The binder covered a surface of the target, an HTH LytTR-type domain-containing protein, made of β-strands and their connecting loops. This surface offered small nonpolar side chains, aromatic rings and exposed backbone, alongside several charged residues. All structures and binding outcomes described here were predicted by computation, and none was measured in an experiment.

Target sequence: MRTVLKATCGKHSKEISVSQITHFVAEDKYVIAYYPDGVLVLNETLKALEAELADEFIRAHRKALVRRSLISMFKTRPDDSQAGEVLLLGTENWIPVSRSHSAQIKSAMGA

Starting binder sequence: NALEYFMESQVIAFGSRELYRIIRRAMRIMRGEEPHLSPKERKETVRELLREFIKIVRELEKAEQ

Predicted structure:
């Protein structure tokens, strides 16, 4: 299992420790890894990252993978008790949670 | 195109959230995804975003020296 993620474009490269990553979001043709001081642009799939990093990250949405230890609050949608948002501790970010992933997010909060 | 490749390479090189935010908005505008902007406003806004992008890249380059 990787402890460092690396992005390259031409002669440019950047590496970030997996321990610094708070969440991943699929946007356009890339997966964006977010860390406190910036972003890392990856040419990998959320599916591959989810499978490799399952011990540390959990799927919240078709386009979002979040760090298990940072899940702090779940807020349901007014019109659907099975869908909502989670707050990632220390990020001020509310990440959407799809209906199909809600149960695993709630279970991860209880563990 | 060459401009998009350049902008993407700079986001990768620096890992800047601000550079990433700028490129995303510029691309949205160029795709017509902000329909409240007139054609003139689109051109002006993209030009301003590019100026801001270059300014930040130059600031980041200075910080690495």
């Amino acid at each position: 299992m990787r402890t460092v993620l690396k992005a390259t474009c031409g002669k440019h490269s950047k590496e970030i420790s997996v321990s610094q990553i708070t969440h991943f979001v699929a946007e356009d043709k890339y997966v964006i890894a977010y860390y406190p001081d910036g972003v890392l642009v990856l040419n990998e799939t959320l599916k591959a990252l989810e499978a490799e990093l399952a011990d540390e990250f959990i799927r919240a949405h078709r386009k979002a993978l979040v760090r298990r230890s940072l899940i702090s609050m779940f807020k349901t949608r007014p019109d659907d008790s099975q869908a909502g948002e989670v707050l990632l501790l220390g990020t001020e970010n509310w990440i959407p949670v799809s209906r199909s992933h809600s149960a695993q997010i709630k279970s991860a909060m209880g563990a | 195109n060459a401009l998009e490749y350049f902008m993407e390479s700079q986001v990768i090189a620096f890992g800047s959230r601000e550079l990433y935010r700028i490129i995303r908005r510029a691309m949205r505008i160029m795709r017509g995804e902000e329909p409240h902007l007139s054609p003139k406003e689109r051109k002006e806004t993209v030009r301003e975003l590019l100026r801001e992008f270059i300014k930040i890249v130059r600031e980041l380059e200075k910080a690495e020296q």

Each mutant was compared with its parent, the best design at that point. All replacements were in the binder.

## Tyr20Leu

Tyr20Leu, in helix 2, left predicted binding about the same. The tyrosine had hydrogen-bonded to target Glu27 and rested against Glu27 and Ile32, whereas leucine, which lacks a hydroxyl, lay against target Val39. Binder Arg24 gained a hydrogen bond to target Tyr34, while helix 1 lost some packing on target Ala7 and Cys9. These changes may have offset one another, and Tyr20 was kept.

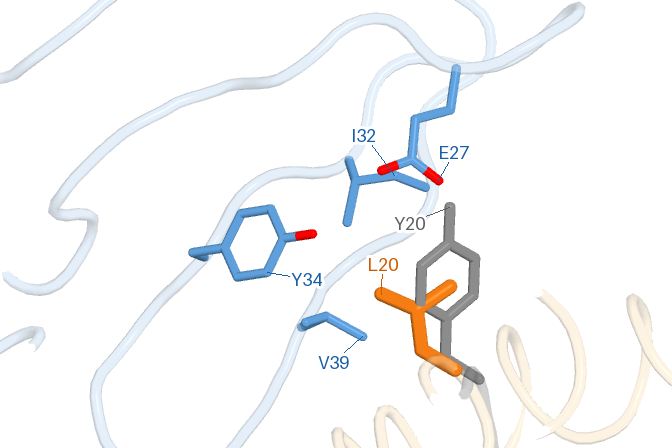
Tyr20Leu, with the old side chain in gray, the new one in orange, and target Glu27, Ile32, Tyr34 and Val39 in blue. Each close-up shows one of several predicted models, with close polar atoms joined by dashes; a bond that most other predictions lack is treated as absent in the text.

## Ile12Gln/Tyr20Asn

The Ile12Gln/Tyr20Asn mutant was predicted to bind worse. In the parent, Ile12 of helix 1 lay against target Ala7, Thr8, Cys9 and Val41, and Tyr20 reached target Glu27 and Ile32. The mutant could not be placed reliably on the target. Both polar amides probably weakened nonpolar packing, although their effects could not be separated.

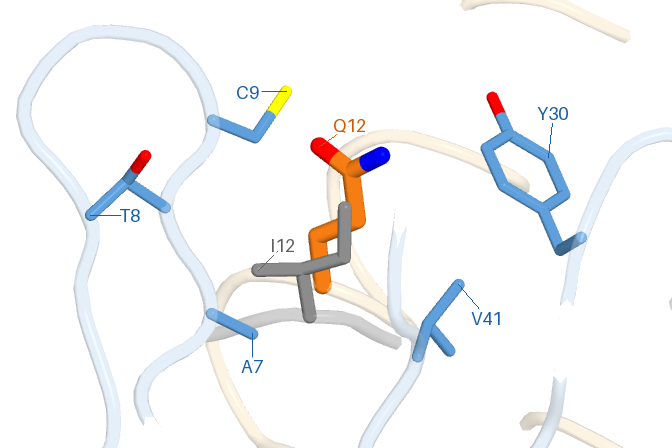
Ile12Gln, with the mutant superposed on the parent's pose, beside target Ala7, Thr8, Cys9, Tyr30 and Val41.

## Arg24His

With Arg24His in helix 2, the modelled interface improved. Arginine had formed a salt bridge with target Glu27, while histidine only grazed Glu27 and Asp28. Elsewhere, binder Glu4 gained a salt bridge to target Lys29, and binder Tyr5 a hydrogen bond to the backbone of target Gly10. The shorter side chain may have let helix 1 settle more favorably. This mutant became the parent.

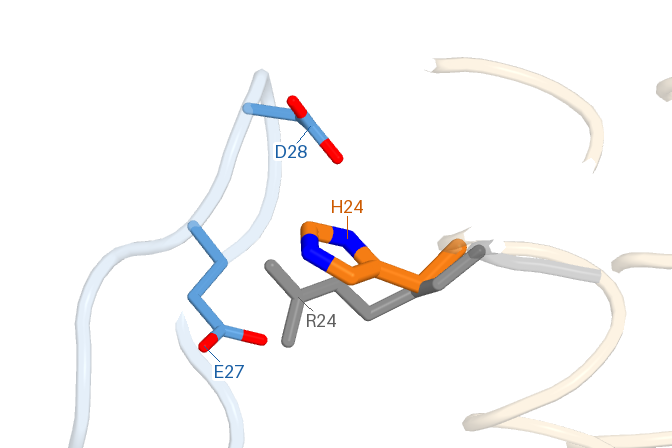
Arg24His beside target Glu27 and Asp28.

## Glu8Asp

Glu8Asp, in helix 1, made the modelled interface deteriorate sharply. Glutamate had both leaned on and hydrogen-bonded to target Tyr30, but the aspartate mutant had no dependable binding position. Aspartate keeps the charge with one methylene fewer, so it probably offered the ring too little nonpolar surface and held its carboxylate in an unsuitable place.

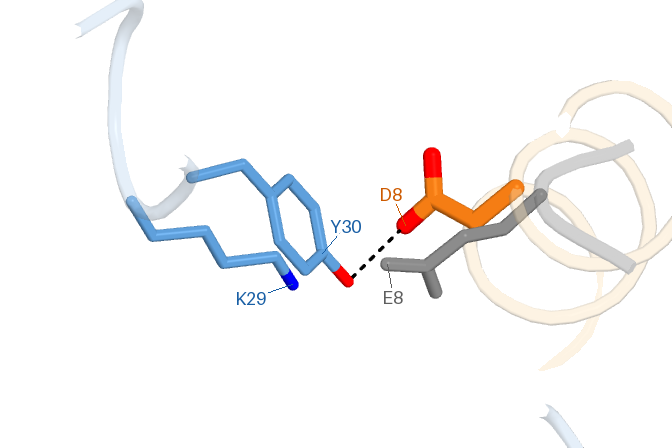
Glu8Asp with target Lys29 and Tyr30.

## Arg17Gln

Predicted binding was worse for Arg17Gln, in helix 2. Arginine had stretched across target Gly38 and Val39 and hydrogen-bonded to the backbone of Tyr35 and Gly38. The mutant's placement was uncertain. Glutamine is shorter and neutral, and presumably could not engage those backbone carbonyls as well as a guanidinium group.

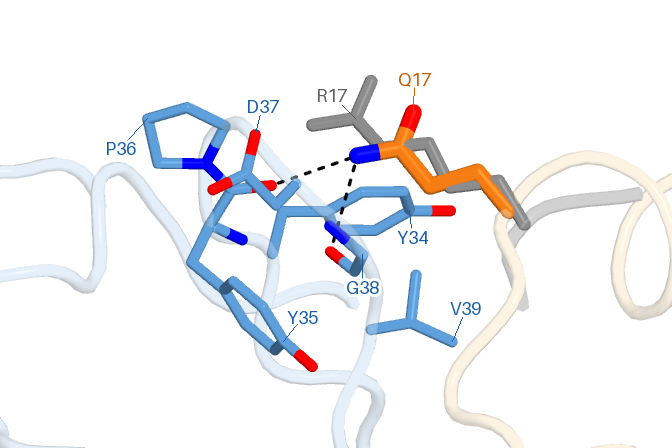
Arg17Gln beside the target segment from Tyr34 to Val39.

## Val11Tyr

The helix 1 mutant Val11Tyr was predicted to bind far worse. Valine had made a compact nonpolar contact with target Val41, and no convincing complex emerged with tyrosine. The large phenolic ring probably did not fit between the helix and the target strand.

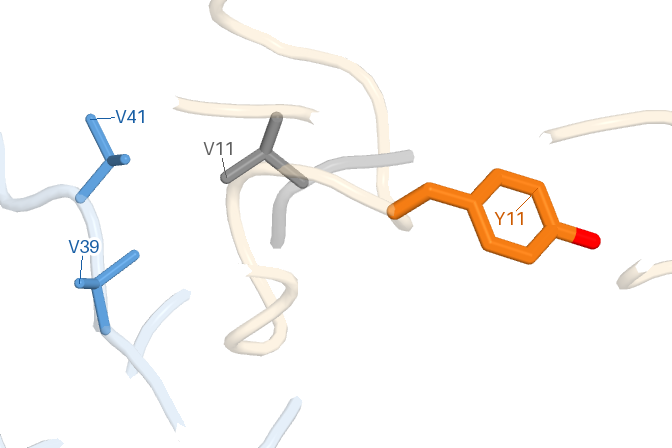
Val11Tyr with target Val39 and Val41.

## Glu8Leu

Glu8Leu made no appreciable difference to predicted binding. Leucine gave up the hydrogen bond to target Tyr30 but still lay against that residue and also reached target Val41. Together with the aspartate result, this suggested that packing mattered more than charge here, and that added nonpolar contact could make up for the hydrogen bond. The parent kept Glu8.

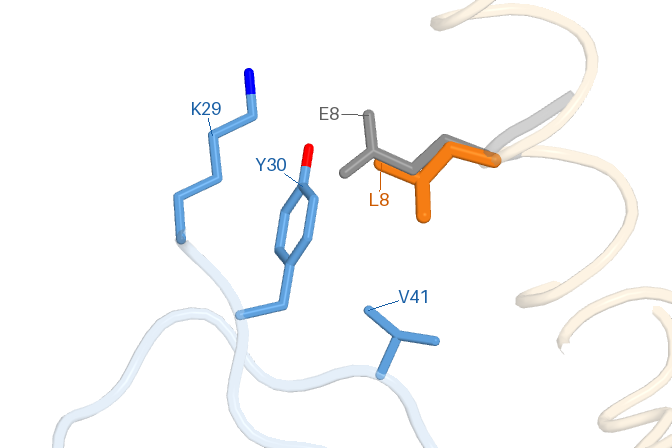
Glu8Leu among target Lys29, Tyr30 and Val41.

## Ile12Phe

The modelled interface deteriorated greatly with Ile12Phe. In this parent, isoleucine was nestled among target Ala7, Thr8, Cys9, His12 and Ser13, whereas the mutant could not be positioned with confidence. Because phenylalanine is also hydrophobic, the likely problem was the size and shape of its rigid ring.

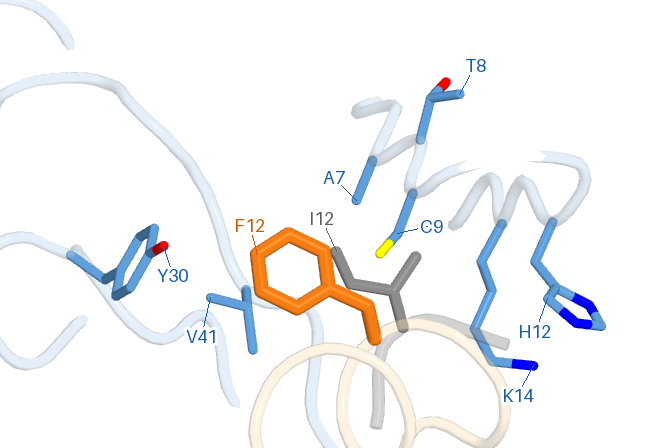
Ile12Phe with target residues including Ala7, Thr8, Cys9 and His12.

## Ser9Leu/Gly15Leu

Ser9Leu/Gly15Leu was predicted to bind much worse. Ser9 in helix 1 had touched target Cys9, and Gly15, in the following loop, had formed a backbone-to-backbone hydrogen bond with target Val39. The mutant's bound arrangement was unresolved. Glycine allows close approach and backbone angles that leucine disfavors, so the loop may have been disturbed, though crowding at position 9 could also have contributed.

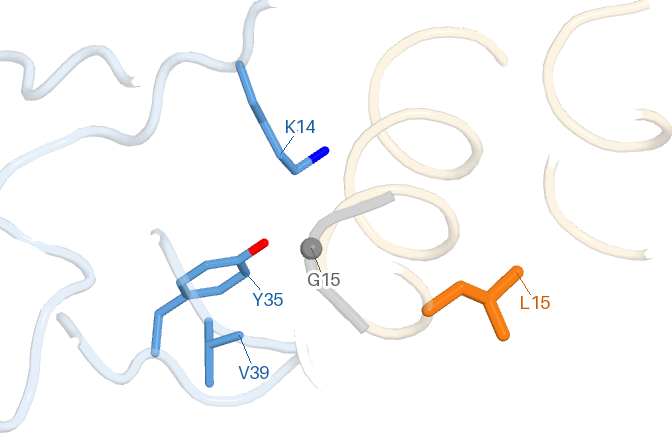
Gly15Leu, with the mutant superposed on the parent's pose, near target Lys14, Tyr35 and Val39.

## Ile12Gln/Phe14Ile

A large deterioration of the modelled interface followed Ile12Gln/Phe14Ile, both in helix 1. Ile12 had been seated on the target strands around Cys9, while Phe14 only brushed target Lys14. No reliable complex was obtained for the mutant. A polar group at position 12 was a plausible cause, but the removal of the phenylalanine ring was not tested alone.

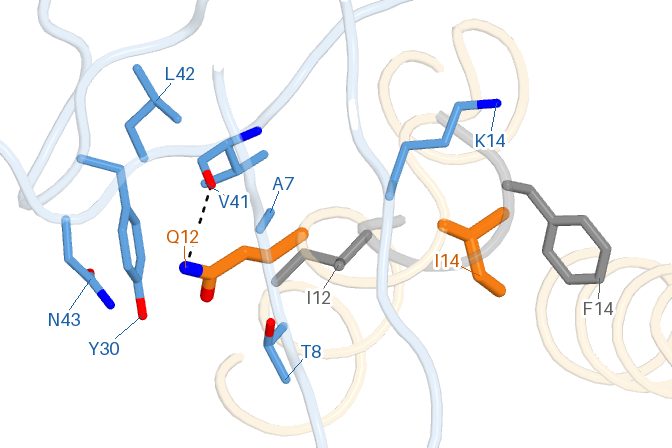
Ile12Gln/Phe14Ile with target residues including Ala7, Thr8, Lys14 and Val41.

## Ala13Arg

Ala13Arg, near the end of helix 1, was predicted to bind better. Arginine lay against target His12, as alanine had, and binder Met27 gained contact with target Tyr30. The longer side chain may have covered the histidine ring more fully, but it made no new hydrogen bond or salt bridge, so the contacts explained the gain only in part. The replacement was carried forward with His24.

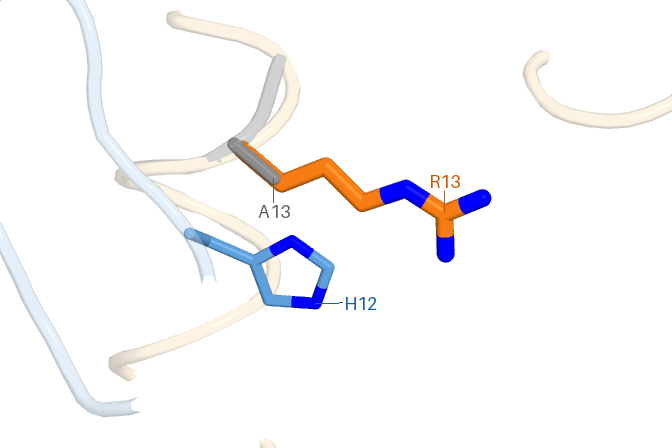
Ala13Arg beside target His12.

## Glu8Leu/Ile23Met

With Glu8Leu/Ile23Met, the modelled interface improved greatly. Leu8 kept the glutamate's packing against target Cys9 and Tyr30 and added Val41, while binder Glu4 took over hydrogen bonding to Tyr30. In helix 2, Ile23 had made no consistent contact, and methionine just reached target Tyr30. Binder Met27 lost its contacts with target Asp28 and Tyr30, and binder Glu33 came near the like-charged Asp28.

A better nonpolar fit around Tyr30, with its hydrogen bonding preserved, may have accounted for the gain. Glu8Leu alone had been neutral in an earlier parent and Ile23Met was never tested alone, so neither could be credited separately. Both entered the parent.

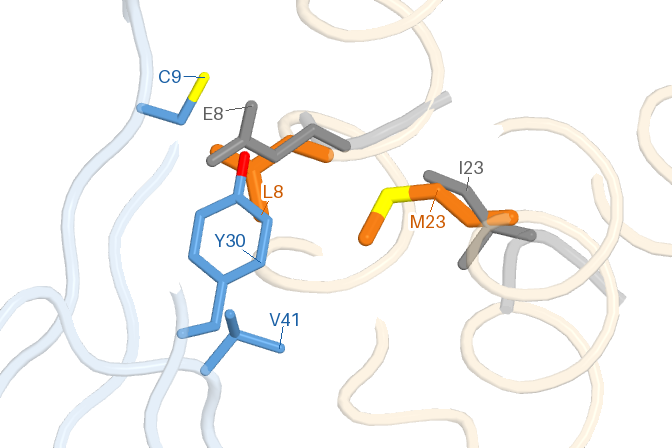
Glu8Leu/Ile23Met with target Cys9, Tyr30 and Val41.

## Arg28Glu

Predicted binding was essentially unchanged by Arg28Glu in helix 2. Arginine had made only glancing contact with target Asp28, and glutamate made none that persisted. The position seemed too peripheral for even a charge reversal to matter, and Arg28 was retained.

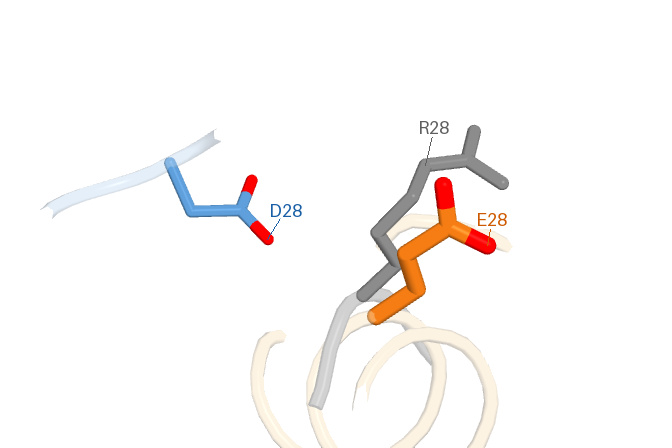
Arg28Glu with target Asp28.

## Ser9Phe

Ser9Phe caused the modelled interface to deteriorate. Phenylalanine kept the serine's contact with target Cys9 and added His12. However, binder Tyr5 lost its hydrogen bond to the backbone of target Gly10, and binder Ile12 lost contact with target Ser13. The bulky ring probably shifted helix 1 at the expense of its neighbors.

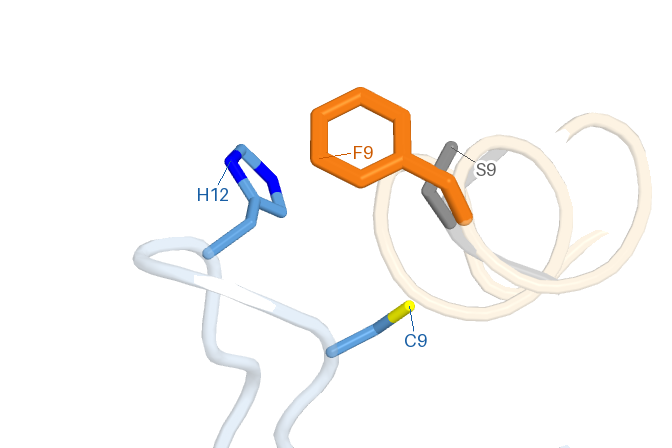
Ser9Phe beside target Cys9 and His12.

## Tyr5His

The Tyr5His mutant, altered in helix 1, was predicted to bind about as well as the parent. Histidine still rested on target Cys9 but lacked the hydrogen bond to the Gly10 backbone. That bond therefore appeared to contribute little on its own. Tyr5 stayed in place.

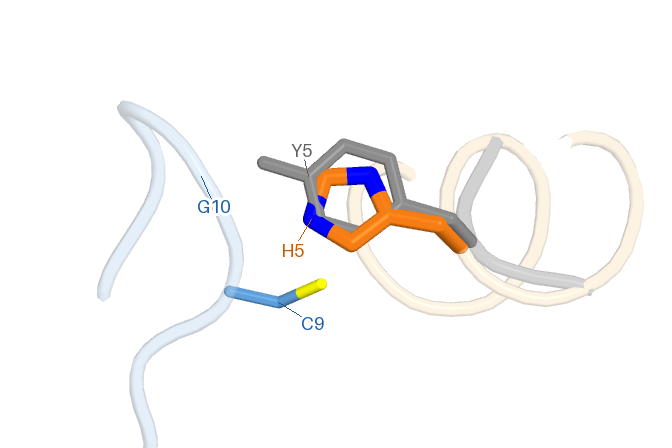
Tyr5His with target Cys9 and Gly10.

## Ser9Asn/Ile12Met

Much worse binding was predicted for Ser9Asn/Ile12Met. Asn9 stayed against target Cys9 and added a hydrogen bond to target His12. Met12 kept contact with target Ala7, Thr8 and Cys9 but exchanged Ser13 for Val41, and binder Tyr5 lost its bond to target Gly10. These modest shifts did not explain so large a decline. Flexible methionine may have fitted less well than β-branched isoleucine, but neither replacement was isolated.

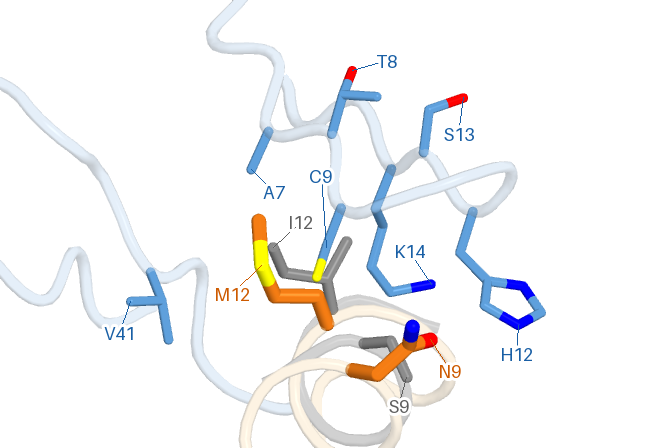
Ser9Asn/Ile12Met with target residues including Cys9, His12, Ser13 and Val41.

## The best design and the target's preferences

The best design carried Glu8Leu/Ala13Arg/Ile23Met/Arg24His. Its interface was modelled with confidence, and it was predicted to bind far better than the starting binder.

Final binder sequence: NALEYFMLSQVIRFGSRELYRIMHRAMRIMRGEEPHLSPKERKETVRELLREFIKIVRELEKAEQ

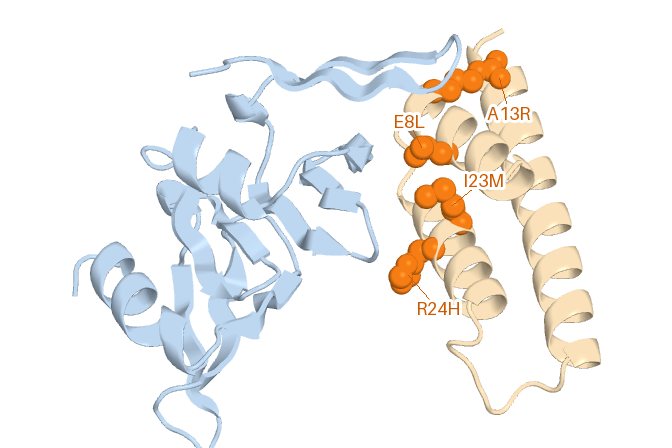
The whole final complex, with the target in pale blue, the binder in pale orange and the side chains that differ from the start as orange spheres.

The predictions favored a closely fitted helix 1 over target Ala7 to Cys9, Tyr30 and Val41. This meant compact, branched side chains at binder positions 11 and 12, a small one at 9, and either tested ring at 5. Position 8 accepted glutamate or leucine, and leucine combined with Met23 did best. Arginine was preferred to alanine at 13, beside target His12, while binder Glu4 engaged target Lys29 and Tyr30.

Beyond helix 1, the favored contacts were largely polar. Binder Gly15 and Arg17 bonded to exposed target backbone at Tyr35, Gly38 and Val39. Binder Tyr20, where leucine was tolerated, hydrogen-bonded to target Glu27. In the final model, target Asp28 took a hydrogen bond from binder His24 and a salt bridge from binder Arg31.

The predictions argued against aromatic bulk at binder positions 9, 11 and 12, aspartate at 8 and glutamine at 17. Every mutant that replaced Ile12 or Gly15 was also predicted to bind worse, although Gly15 was changed only as part of a pair.